User: The target is a PaaI family thioesterase from Nocardia. Where does this nanobody sit on it?

Target: METVDEQQERRRRWFREHWERNVAFNAFAGLVIDQWDDMAVAMRLPYRKELSAHDGIFHGGVVAAVIDTCASGAVMAGHDFVKGSRLTTISLSVQYFSVAPGEDLRAVGTCLRRGRSVHFAEARIYGWESGKLVASGQVAVNIAGERPGLEPITATDSSAGSRFR

Starting nanobody: QVQLQESGGGLVQAGDSLRLSCAASGRIFIDRPMGWFRQAPGKEREFVAASVFKAKYADSVKGRFTISRNNAKNTVYLQMNSLKPEDTAVYYCVAASEMPDLRNLRPEDFDYWGQGTQVTVSS

Predicted starting complex, target first:
Amino acid sequence: METVDEQQERRRRWFREHWERNVAFNAFAGLVIDQWDDMAVAMRLPYRKELSAHDGIFHGGVVAAVIDTCASGAVMAGHDFVKGSRLTTISLSVQYFSVAPGEDLRAVGTCLRRGRSVHFAEARIYGWESGKLVASGQVAVNIAGERPGLEPITATDSSAGSRFR
Amino acid sequence: QVQLQESGGGLVQAGDSLRLSCAASGRIFIDRPMGWFRQAPGKEREFVAASVFKAKYADSVKGRFTISRNNAKNTVYLQMNSLKPEDTAVYYCVAASEMPDLRNLRPEDFDYWGQGTQVTVSS
């Protein structure tokens, strides 16, 4: 019998794998997740010519996509799955500050505010070696309903002394 | 204002290990460097290790020291293995409020410094 906390943790692990391997753009881009918890989501984007606008410089649209997935990932990594599991981006804003020629990118996303169904997060993008701030952005996301293949969190009767954490 | 408190220093024999801890109070951004500098008697402060996107180490400690970071506890750790007498120093925990050039980390890049913890390695 799985506790509510165990169900929540299982979904956090499931979504970490899903973000890295089963979101088609993320897998195509080669995004690597270094941190996935309620404090932050951190990712590395290895440079590849197919993701560039110019040699050594990532396309601005790729940077925006990384902000979207990293910030929405930060909402998901600490999400209370009683509130659902199907995430949709409502809005994305991006500010571009500089380029980091010849560098992989580091993305760091943090959740700013959790609502009933609408949540807000930000992400910052840095040059991997230099630490130069390339861009930042914010997202609003909606989480409602259940993703296909995931069941709702099931509260169990807790009237007896539970041995689970 | 950020306050940094080191712990875990002491007197050990060459070849021993120590683990330093540094707890931060106040606001530290998870995307900023935290790390360690050290100062031996009569010498300038020198870079030891920093945790940012990846661990960075001074050449003199690579392979022997490991830095790690627990952002939930606002804490950085330095595992020091295979200690040598030349590792004897006061070890300072440091943190930066602004992102420095990560390719060349200098003492002036760090706004916050701990009081220091003494590590003494006897032969």

Reply: It covers several strands and the target's loop from Trp128 to Gly131. The binder's CDR1 lies against target Ala40, Val108 and Tyr126, while CDR2 and CDR3 reach the loop. Numbering is sequential along each chain, not an antibody scheme. Every structure and binding outcome here is a prediction from a modeled interface, not a measurement.

User: What do leucine in place of Ile30 and threonine in place of Met99 do to the binder?

Reply: The mutant ranks lower than the start, which stays the baseline. Ile30 in CDR1 rests on target Ala40 and Val108, and Met99 in CDR3 on target Tyr126 and Gly131. Either nonpolar fit may suffer, but the mutant has no reliable pose to show which.

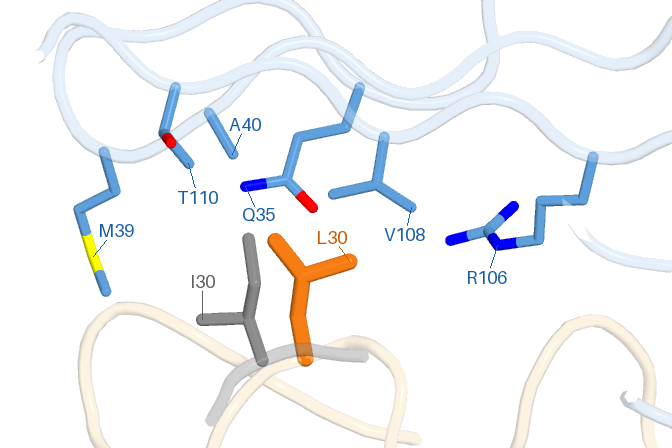
Leucine in place of Ile30 near target Ala40 and Val108, with the old side chain gray, the new one orange and target residues blue. These views use one predicted model apiece and draw its polar contacts as dashes; the description keeps to bonds found in a majority of the models.

User: And arginine in place of Lys56, with serine in place of Asp109?

Reply: Predicted affinity rises sharply, and both substitutions enter the baseline. Arg56 in CDR2 keeps lysine's salt bridge to target Glu129 and adds hydrogen bonds to the backbone of Trp128 and Glu129. Binder position 109 makes no steady contact either way, so arginine's extra donors are the likelier cause, though neither change is isolated.

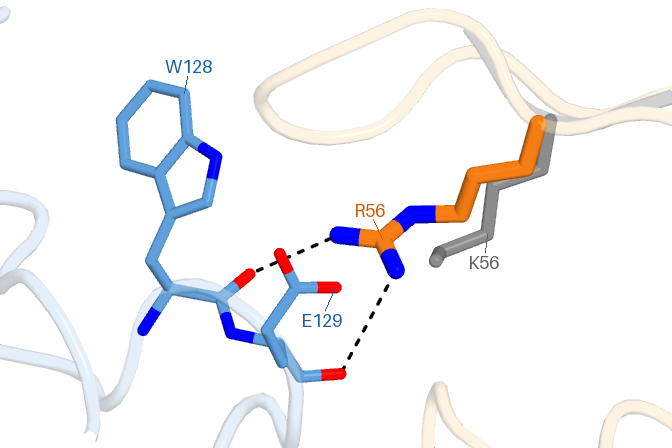
Arginine in place of Lys56, beside target Trp128 and Glu129.

User: What about arginine in place of Lys54 and tyrosine in place of Arg103?

Reply: The ranking is about level, so the baseline stays. Either residue at CDR2 position 54 pairs with target Glu129. In CDR3, tyrosine keeps Arg103's packing against target Glu129 and Ser130 but loses its salt bridge to the target's Glu103, suggesting that bridge is dispensable.

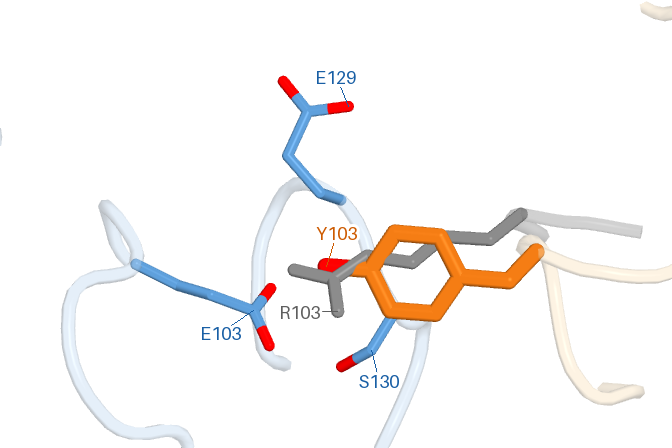
Tyrosine in place of Arg103, with target Glu103, Glu129 and Ser130.

User: Tyrosine in place of Arg56, and asparagine in place of Arg103?

Reply: This is a much poorer predicted binder than the baseline. Tyr56 retains the hydrogen bonds to the target backbone but forms no salt bridge with Glu129, and the shorter Asn103 only grazes the loop. Losing both charge and packing there probably explains the drop.

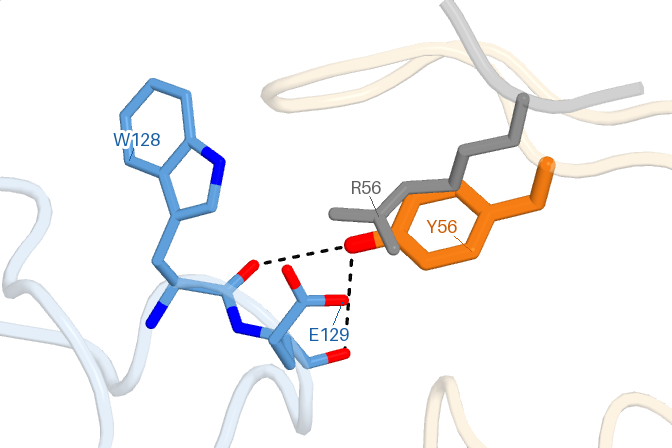
Tyrosine in place of Arg56, beside target Trp128 and Glu129.

User: How does leucine in place of Lys54 fare with tyrosine in place of Arg56?

Reply: The calculation strongly disfavors the pair. The mutant cannot be placed with confidence, but neither new side chain is charged, so target Glu129 presumably loses both its salt bridge partners.

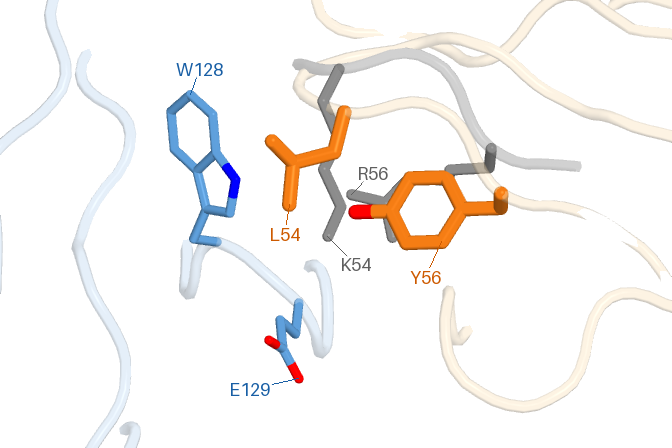
Tyrosine in place of Arg56 and leucine in place of Lys54, near target Trp128 and Glu129.

User: What of tryptophan in place of Ile30 and valine in place of Phe53?

Reply: That mutant ranks far lower. In the baseline, Ile30 touches target Ala40, and Phe53 in CDR2 lies against target Arg106, Tyr126 and Trp128. Tryptophan may be too bulky, or valine too small to replace the ring, but the new contacts are uncertain.

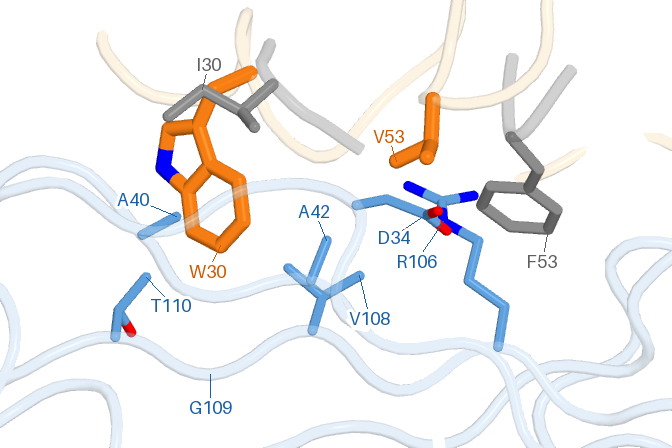
Tryptophan in place of Ile30 and valine in place of Phe53, with target Ala40, Arg106 and Val108.

User: Leucine in place of Phe53, plus valine in place of Arg103?

Reply: Predicted affinity falls steeply, and no dependable pose emerges. Leucine is hydrophobic but lacks a flat face for the target's arginine and aromatic rings. Valine has neither the charge nor the reach that Arg103 brings to the target's loops.

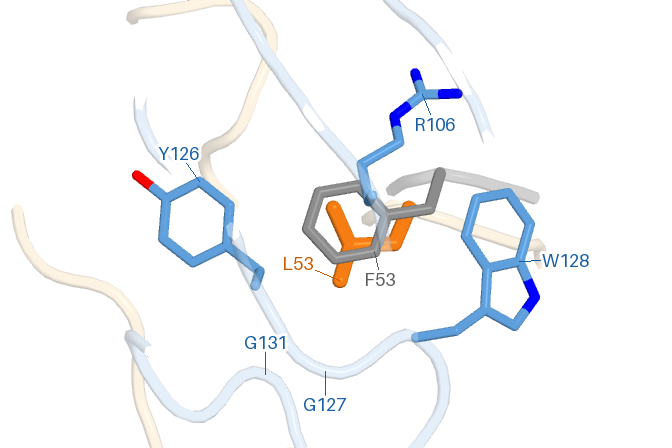
Leucine in place of Phe53, among target Arg106, Tyr126 and Trp128.

User: And asparagine in place of Ile30 with tyrosine in place of Phe53?

Reply: It ranks far below the baseline, with its placement unresolved. Tyrosine keeps the ring, but its hydroxyl may not fit among Phe53's neighbors. Alternatively, polar asparagine may suit target Ala40 poorly.

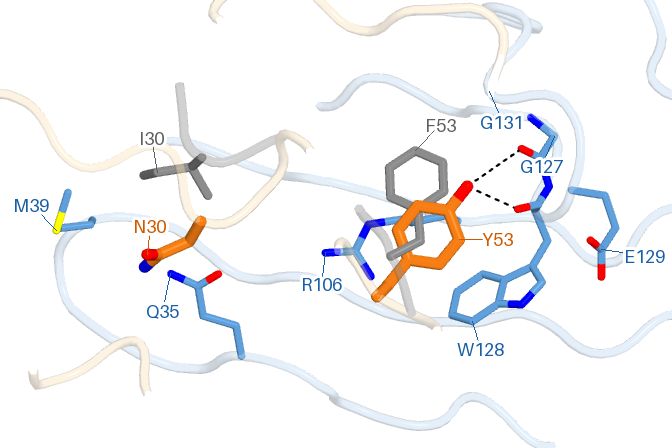
Tyrosine in place of Phe53 and asparagine in place of Ile30, with target Gln35, Met39, Arg106 and Trp128.

User: What happens with leucine in place of Arg32 and proline in place of Leu102?

Reply: The mutant is heavily disfavored by the calculation. In CDR1, Leu32 makes no steady contact, shedding both arginine's hydrogen bond to target Tyr126 and its closeness to the like-charged target Arg124. Binder Asp31 trades its own hydrogen bond to Tyr126 for a salt bridge with target Arg106. In CDR3, Pro102 still rests on target Ser130 and Gly131, but the backbone hydrogen bond to Ser130 disappears. Proline has no amide hydrogen, and that lost bond is a plausible cause.

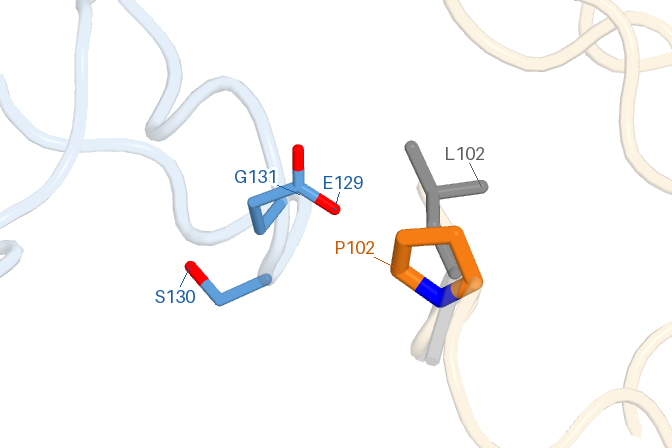
Proline in place of Leu102, beside target Ser130 and Gly131.

User: Methionine in place of Phe53, with glutamate in place of Asp101?

Reply: Predicted affinity falls a long way. Met53 meets the same three target residues as phenylalanine, and CDR3 position 101 only brushes target Ser130 before and after. The contacts alone do not explain this, though a flexible chain may pack less well than a ring.

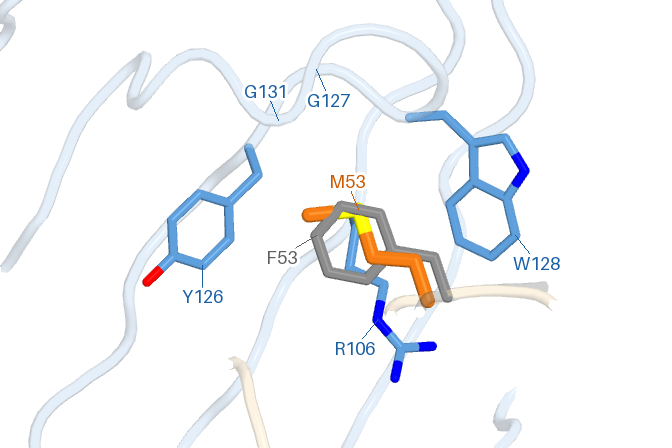
Methionine in place of Phe53, among target Arg106, Tyr126 and Trp128.

User: How about alanine in place of Ile30 and tryptophan in place of Leu102?

Reply: They give a far poorer predicted binder, without a trustworthy pose. Alanine offers target Ala40 less surface, while tryptophan could crowd the loop where Leu102 bonds to the backbone of target Ser130.

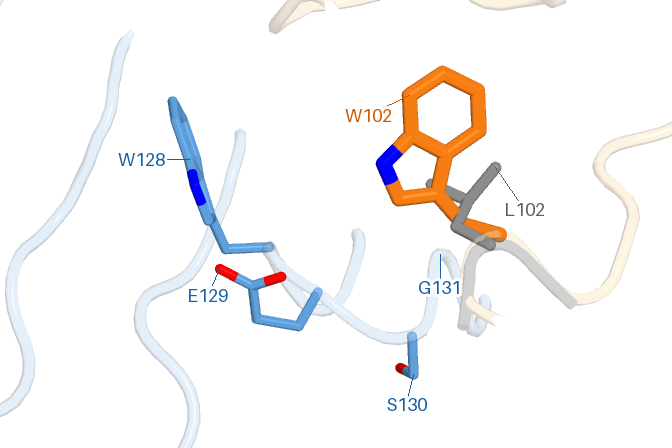
Tryptophan in place of Leu102, along target Trp128 to Gly131.

User: And proline in place of Ile30 with asparagine in place of Arg32?

Reply: This mutant ranks higher and becomes the baseline. Pro30 keeps the contact with target Ala40 and adds Thr110. Asn32 has no steady partner, but a positive charge is gone from beside target Arg124, against which binder Phe29 now settles. Binder positions 31 and 32 lose their hydrogen bonds to target Tyr126, while Asp31 gains a salt bridge to target Arg106 and framework Asn71 a hydrogen bond to target Gln35. A reshaped CDR1 and reduced repulsion may both help, although removing Arg32 is not enough in the mutant with Pro102.

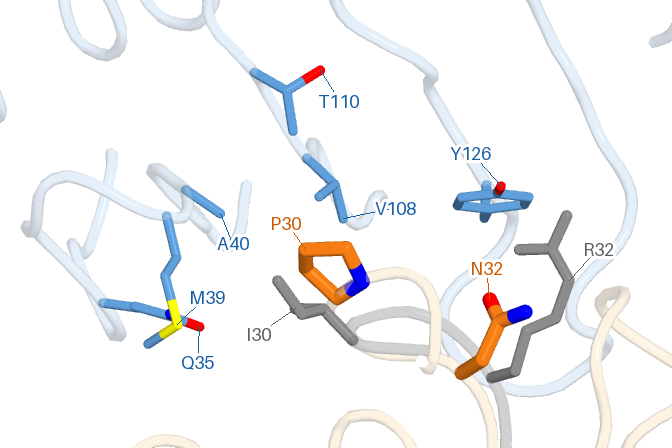
Proline in place of Ile30 and asparagine in place of Arg32, with target Ala40, Thr110 and Tyr126.

User: Valine in place of Asp31, and phenylalanine in place of Arg56?

Reply: The pair ranks far below the new baseline. Its contacts cannot be assigned reliably, but nonpolar side chains cannot reproduce the salt bridges from Asp31 to target Arg106 and from Arg56 to target Glu129. Either loss could matter.

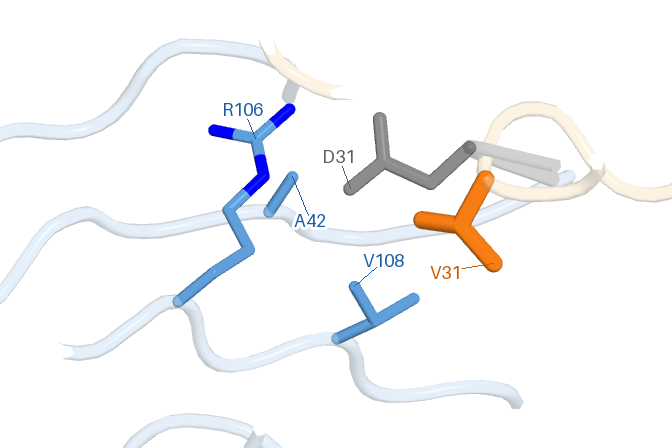
Valine in place of Asp31, near target Ala42, Arg106 and Val108.

User: What about glutamine in place of both Pro30 and Phe53?

Reply: Predicted affinity falls sharply, and the pose is uncertain. Flexible, polar glutamine probably substitutes poorly for proline against target Ala40 and Thr110, or for phenylalanine against the target's aromatic patch.

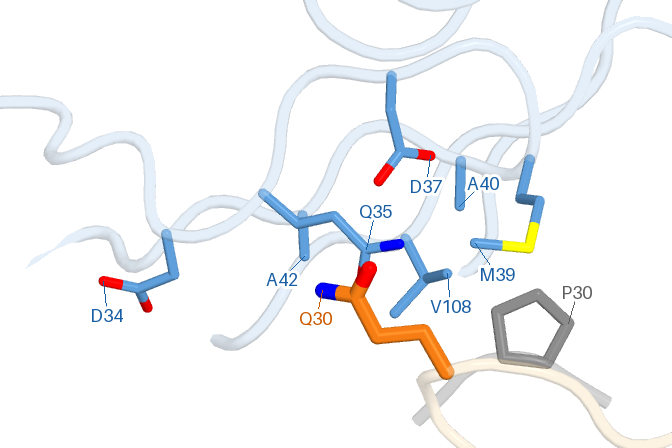
Glutamine in place of Pro30, laid onto the baseline's pose, near target Gln35, Ala40 and Val108.

User: And glutamate in place of Phe29 with glutamine in place of Phe53?

Reply: The calculation disfavors this by a wide margin and gives no convincing placement. Glutamate could in principle pair with target Arg124, where Phe29 rests, but losing two aromatic contacts may outweigh any such attraction.

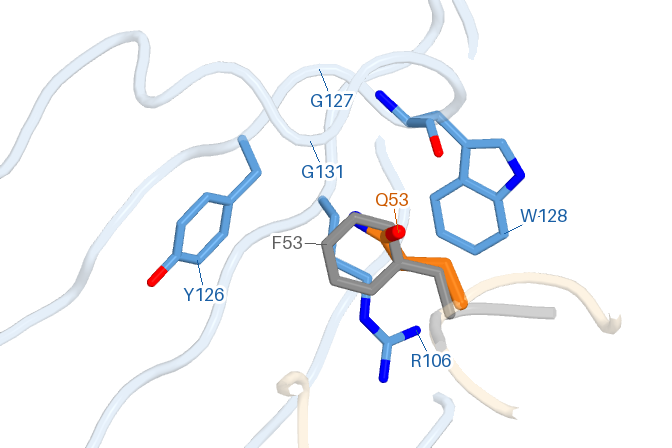
Glutamine in place of Phe53, among target Arg106, Tyr126 and Trp128.

User: Which design ranks highest overall?

Reply: The one with proline in place of Ile30, asparagine in place of Arg32, arginine in place of Lys56 and serine in place of Asp109. It ranks far above the start, and its predicted interface is moderately confident.

Its sequence is: QVQLQESGGGLVQAGDSLRLSCAASGRIFPDNPMGWFRQAPGKEREFVAASVFKARYADSVKGRFTISRNNAKNTVYLQMNSLKPEDTAVYYCVAASEMPDLRNLRPESFDYWGQGTQVTVSS

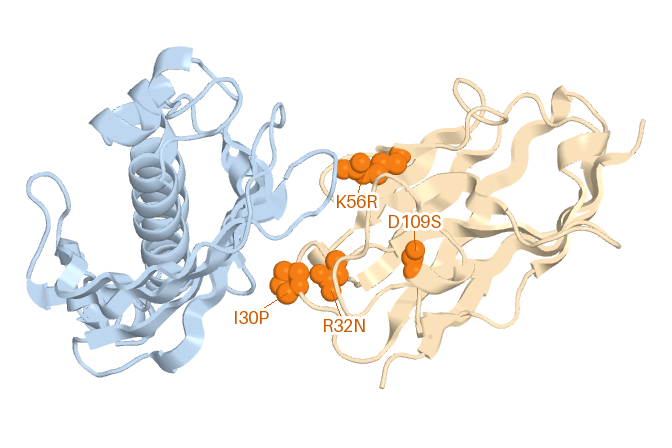
The whole final complex, target pale blue and binder pale orange, with side chains that differ from the start as orange spheres.

User: So what does this target want from a binder?

Reply: The predictions favor positive charge around target Glu129, supplied by binder Lys54 and Arg56, the latter also bonding to the loop's backbone. They favor phenylalanine at binder position 53, against target Arg106, Tyr126 and Trp128. Every mutant replacing it ranks far lower, though each carries a second substitution.

In CDR1, the favored arrangement has aromatic Phe29 on target Arg124, compact Pro30 on target Ala40 and Thr110, acidic Asp31 facing target Arg106, and a neutral position 32. In CDR3, it keeps nonpolar Met99 and Leu102 by target Gly131, and a large side chain at position 103, where tyrosine appears tolerated.

With the same caution about paired changes, the predictions argue against uncharged residues at binder position 56, proline or tryptophan at 102, and very bulky or polar side chains at 30.